Client: My target is a DUF3861 domain-containing protein from Alphaproteobacteria, possibly just one domain of it: MAHTYRVTVERLEGGVPSAADEALVFQTTNHDDLFKILSAVRQKQLLAEDETAEFTIGLKLFAEVLMRHRADPPFKELFPHIGSFMKSLKR

My starting design is a 64-residue minibinder: SPEDAIPLTPAEHERLVALFRRQLVLMLAGVPEGMTEEEWDREVDRLFAEFERLKRRWLHQQAQ

Structure prediction before any mutation:
Amino acid sequence: MAHTYRVTVERLEGGVPSAADEALVFQTTNHDDLFKILSAVRQKQLLAEDETAEFTIGLKLFAEVLMRHRADPPFKELFPHIGSFMKSLKR
Amino acid sequence: SPEDAIPLTPAEHERLVALFRRQLVLMLAGVPEGMTEEEWDREVDRLFAEFERLKRRWLHQQAQ
């Protein structure tokens, strides 16, 4: 079953949401439970805590777009190499 | 290879995406609960080989 997520990006100023900028809000669907994946990646301690979320969520969001557009430039240029990238992630 | 010239069916396009997703999870998350490291290694190798075969056929199709 696919999972639907809401992603919110807020600029922070002095640790609080900026009054000058509206938050970016969008929905995304992923076939994976992103929180379960994130938990597993955190346990590996490959990266710092904040980098772990940044990498994992960023990669999963990007990967879905890449696969949908794998025939379209610029994603077409990257797709032939994606297998090697995934293999190099193996730890 | 003559096999690479066979166009992907709609189901095979979906399979290519599913293999990509599964591989990414296994590579990122490591050995899942209830799986041994040996089982994980075999699964990773199997998925990678199948993904690469479908990807080669897809790339061949794009070049035509």

How does it sit?

Consultant: Every structure and outcome here is a computed prediction, with no measurement behind it. The binder lays two helices across a mostly helical site. On the first, F20, L24, M27 and L28 meet nonpolar target residues including F55, L59, M67, I82 and M86. The second runs from W40 and D41, beside the target's K90, to K55, W58 and L59, around its F79 and P80.

Client: Is R21N harmful or helpful to the complex?

Consultant: Helpful, in the prediction, so it becomes the running best. The binder's R21 has a hydrogen bond to the target's H31 and a salt bridge with E64. Asparagine gives up those bonds but still rests against H31, while the binder's V17 shifts from M67 to H31 and its L28 reaches V41. Perhaps the shorter side chain lets the helix settle better.

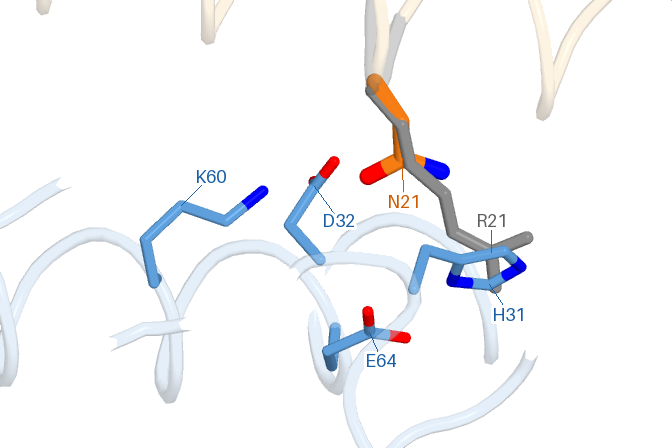
R21N near the target's H31, K60 and E64, with the old side chain gray, the new one orange and target residues blue. Throughout, dashed lines are the polar contacts of just the one model drawn; some don't hold up in repeat predictions, and the text doesn't count them.

Client: Is L16A/F20T worth synthesizing if I want tighter binding?

Consultant: No, it is predicted to bind far worse, and no reliable bound arrangement emerges. The binder's L16 only grazes the target, but F20 nestles among the target's A63, M67, I82 and M86. Losing that ring is the likelier cause, though both side chains shrink together.

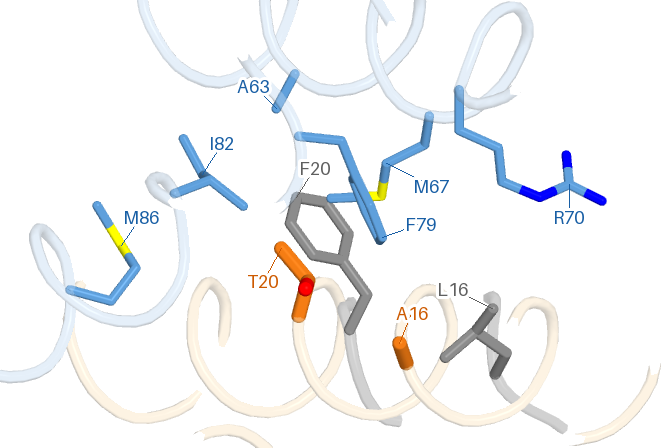
F20T and L16A with the target's A63, M67, R70, F79, I82 and M86.

Client: Is the effect of D41F/L59Q on affinity positive, negative, or null?

Consultant: Strongly negative, as modelled. Phenylalanine at binder position 41 still touches the target's K90 but cannot keep aspartate's salt bridge. Glutamine at 59 stays against the target's P80, offering a polar group to a nonpolar ring. Either could be costly.

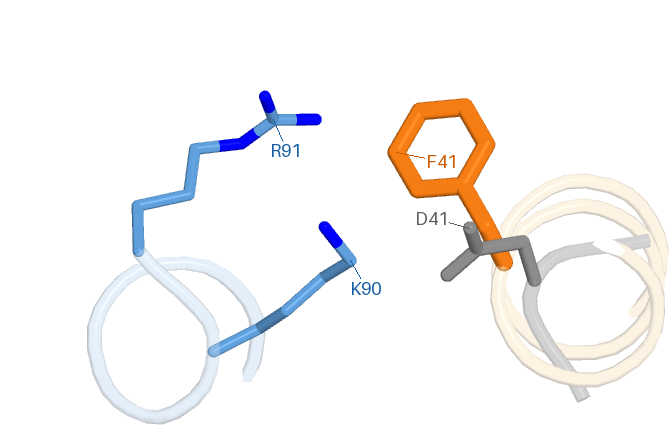
D41F beside the target's K90 and R91.

Client: What is your verdict on A29K/F48M: a help, a hindrance, or neither?

Consultant: A predicted hindrance. The binder's A29 sits at the fringe, and lysine there extends to the target's I37 and A40. Methionine at 48 keeps the target's G83 but trades K87 for M86. The binder's L28 also loses V41. I can't divide the blame between the mutations.

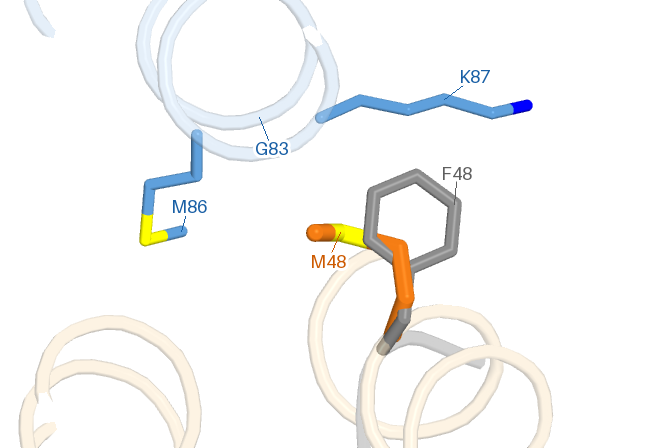
F48M with the target's G83, M86 and K87.

Client: Does D41E/F48E harm or help the complex?

Consultant: Neither; it comes out roughly neutral in the model and isn't kept. Glutamate at binder position 41 preserves the salt bridge with the target's K90. At 48, it gives up the ring's contact with G83 but forms a salt bridge with K87, which may compensate.

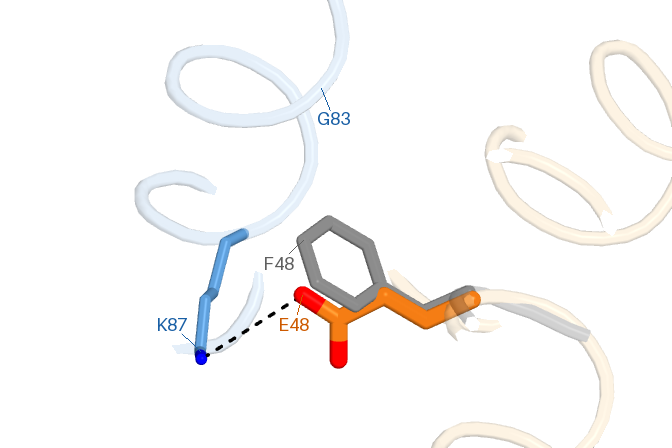
F48E near the target's G83 and K87.

Client: Would H13N/W40Y be worth making?

Consultant: Likely yes: predicted binding improves, and both mutations join R21N in the running best. Binder position 13 just brushes the target's R70 before and after, and tyrosine at 40 lies against K90 as tryptophan does. The binder's L24 gains the target's L59 and K60, but other contacts lapse, so the source of the gain is unclear.

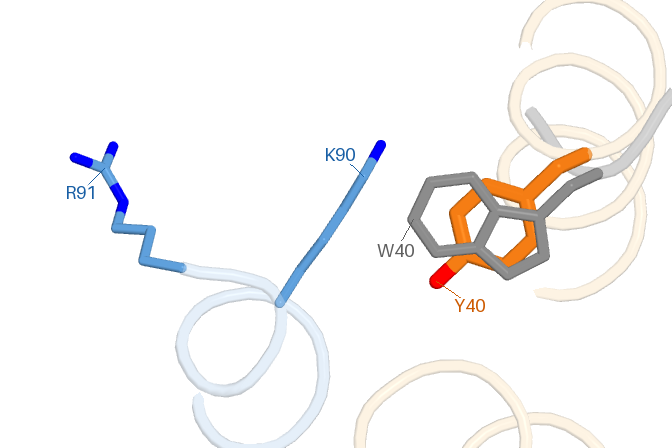
W40Y beside the target's K90 and R91.

Client: Is L16D/W58F positive, negative, or null for affinity?

Consultant: Negative in the prediction, by a wide margin. Aspartate at binder position 16 stays loosely near the target's M67 and R70 but no longer reaches F79. Phenylalanine at 58 keeps tryptophan's partners, R70, A71 and F79, and adds K76. Nearby, the binder's K55 and L59 slip off F79 and P80, respectively. Aspartate is poor at stabilizing helices, so I suspect it, without proof.

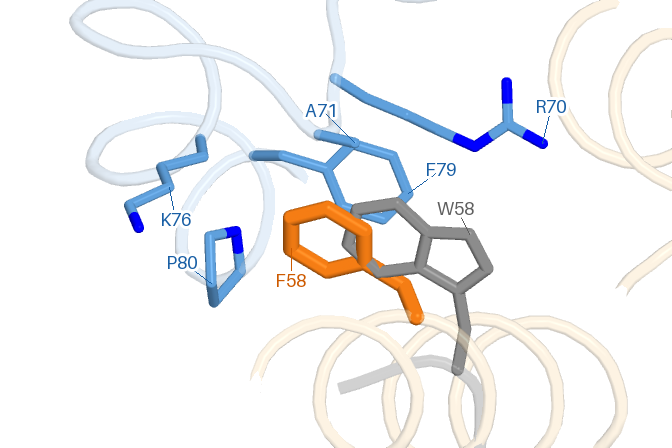
W58F with the target's R70, A71, K76, F79 and P80.

Client: And your verdict on D45N/Q62M?

Consultant: Neither help nor hindrance, computationally, so the running best stands. The binder's D45 only skims the target's K87, and asparagine finds no lasting partner. Position 62 grazes the target's A71 as either glutamine or methionine. Such marginal contacts probably leave little to gain or lose.

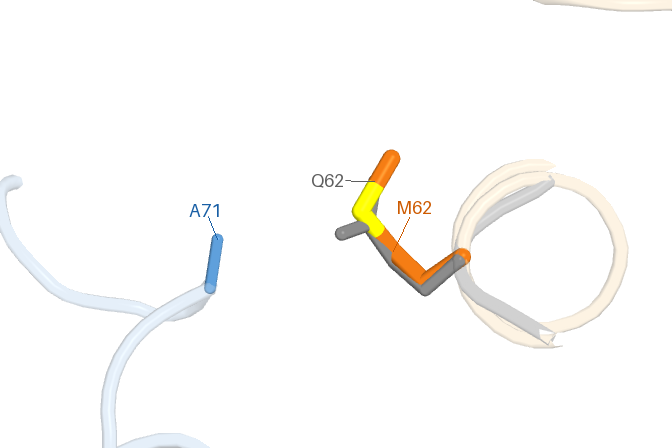
Q62M near the target's A71.

Client: Is A29W helpful or harmful?

Consultant: Harmful to predicted binding. Alanine sits lightly by the target's A40 and K44. Tryptophan leans on K36 and A40, but the neighboring binder residue, L28, loses its backbone hydrogen bond to K44. The extra bulk may push this end of the helix out of place.

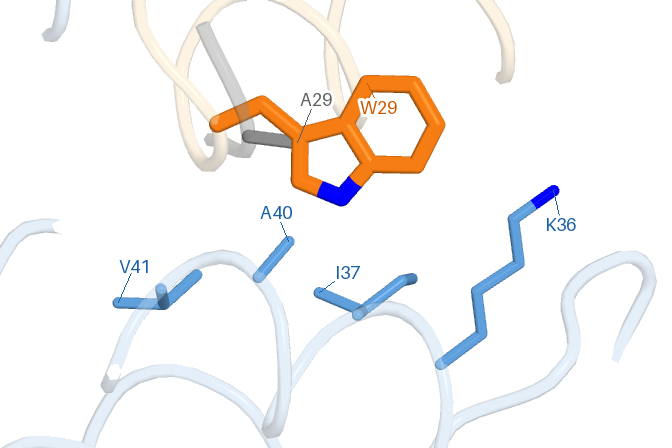
A29W with the target's K36, I37, A40 and V41.

Client: Should I synthesize K55D for tighter binding?

Consultant: No, it is expected to bind much worse. The binder's K55 lies along the target's F79 and P80 and donates a hydrogen bond to the P80 backbone. Aspartate does neither, pairing with R70 instead, and the binder's F20 shifts from I82 toward F79. The new salt bridge apparently cannot replace lysine's reach and bonding.

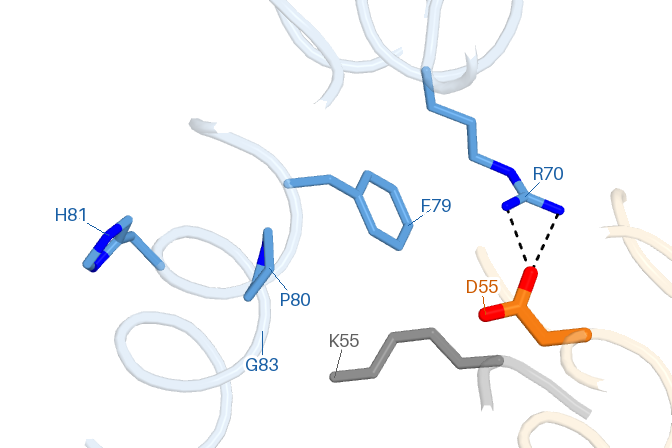
K55D with the target's R70, F79 and P80.

Client: Which way does F20S move affinity, if at all?

Consultant: Sharply down, by prediction. Of phenylalanine's target partners, serine keeps M67 and loses A63, I82 and M86. The binder's F51 and K55 also come away from F79. This mutation stands alone, so it supports the idea that a large nonpolar group here anchors both helices.

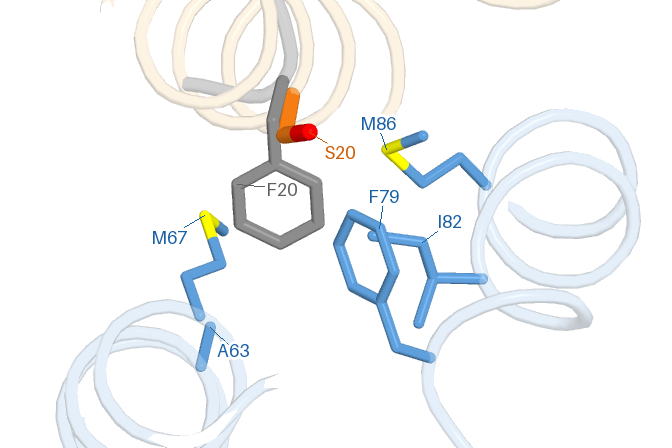
F20S among the target's A63, M67, F79, I82 and M86.

Client: Is F48E/K55V a help, a hindrance, or neither?

Consultant: A hindrance, as computed. Glutamate at binder position 48 leaves the target's G83 and touches K87, this time without a salt bridge. Valine at 55 keeps F79 but loses P80 and its hydrogen bond. Since F48E is tolerated alongside D41E, K55V looks more responsible, though the backgrounds differ.

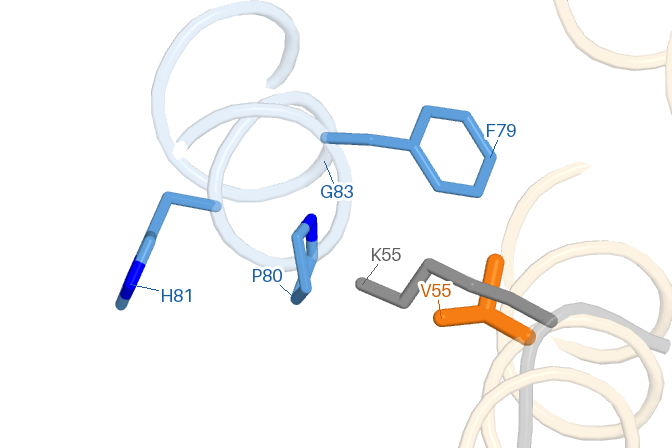
K55V near the target's F79 and P80.

Client: Does A29D/F51R help or harm the complex?

Consultant: It harms it badly in the model, which finds no trustworthy placement for the binder. Its F51 normally fits against the target's F79, I82 and M86, where arginine would bring a charge into greasy surroundings. Aspartate replaces a small, helix-friendly alanine near the target's A40 and K44, and could contribute too.

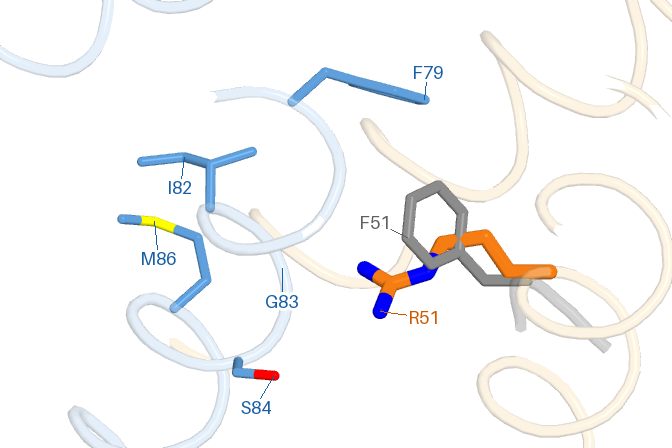
F51R with the target's F79, I82 and M86.

Client: Is L28I/F51M worth synthesizing?

Consultant: No, the prediction is weaker binding. Isoleucine at binder position 28 keeps the target's F55 and L59 and adds I37, V41 and L89, but loses K60 and the backbone hydrogen bond to K44. Methionine at 51 holds M86 while losing F79 and I82. Both remain hydrophobic, so shape probably matters at one or both positions.

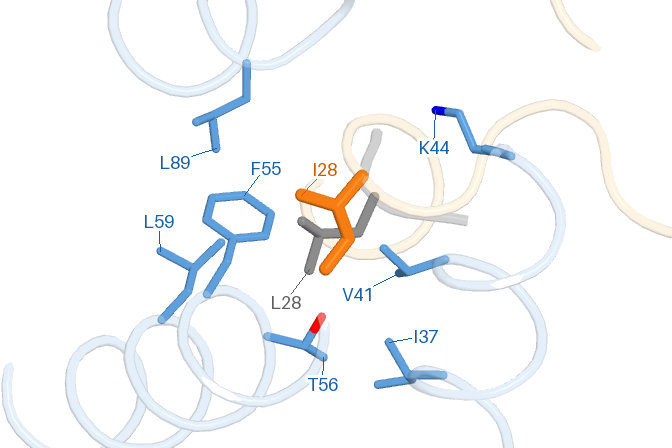
L28I with the target's I37, V41, K44, F55, L59 and L89.

Client: Is the effect of Q23V/W58F positive, negative, or null?

Consultant: Positive for predicted affinity, and both mutations enter the running best. Valine at binder position 23 meets the target's M86 as glutamine does, but is a nonpolar match for it. Phenylalanine at 58 retains R70, A71 and F79. The binder's M27 gains a backbone hydrogen bond to K44, and its L28 regains V41. Neither mutation earns sole credit, but L16D now looks more suspect in the earlier pairing with W58F.

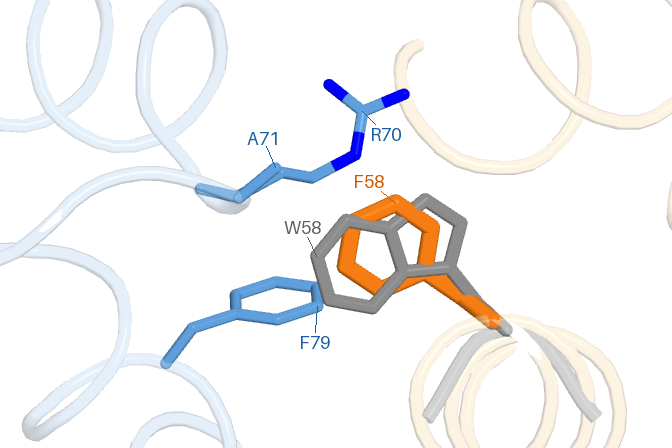
W58F beside the target's R70, A71 and F79.

Client: What is your verdict on L16E?

Consultant: Neither a help nor a hindrance in the prediction, so leucine stays. The binder's L16 now rests against the target's R70, and glutamate turns that into a salt bridge, apparently an even trade. Negative charge alone therefore seems unlikely to explain the L16D/W58F result; glutamate is longer than aspartate and suits helices better.

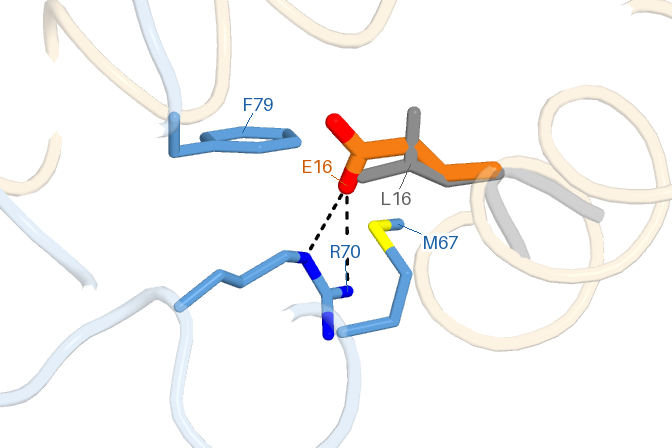
L16E near the target's M67, R70 and F79.

Client: Which design is best overall?

Consultant: The one carrying H13N/R21N/Q23V/W40Y/W58F. It is predicted to bind far better than the start, with a confidently modelled interface: SPEDAIPLTPAENERLVALFNRVLVLMLAGVPEGMTEEEYDREVDRLFAEFERLKRRFLHQQAQ

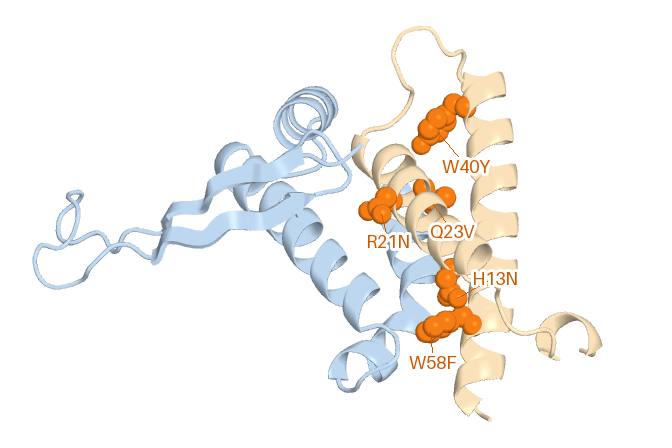
The final complex, with the target pale blue, the binder pale orange and side chains that differ from the start as orange spheres.

Client: So what does this target want from a binder?

Consultant: The predictions favor a nonpolar center, with the binder's F20 and, less certainly, F51 against the target patch formed by M67, F79, I82 and M86. The binder's V23, L24 and M27 also cover M86, while its L28 reaches F55 and L59. They favor lysine at binder position 55, bonded to the target's P80 backbone, and backbone hydrogen bonds from binder positions 27 and 28 to K44.

Toward the edges, the favored design has asparagine at 21 and alanine at 29. On evidence from paired mutations, it also keeps an acid at 41 facing the target's K90, with modest aromatics at 40 and 58. Positions 16 and 48 can accept glutamate.

The predictions argue against small polar residues at 20, short replacements at 55 and bulk at 29, and more tentatively against charge at 51 and aspartate at 16. An added salt bridge is no reason by itself to expect tighter binding.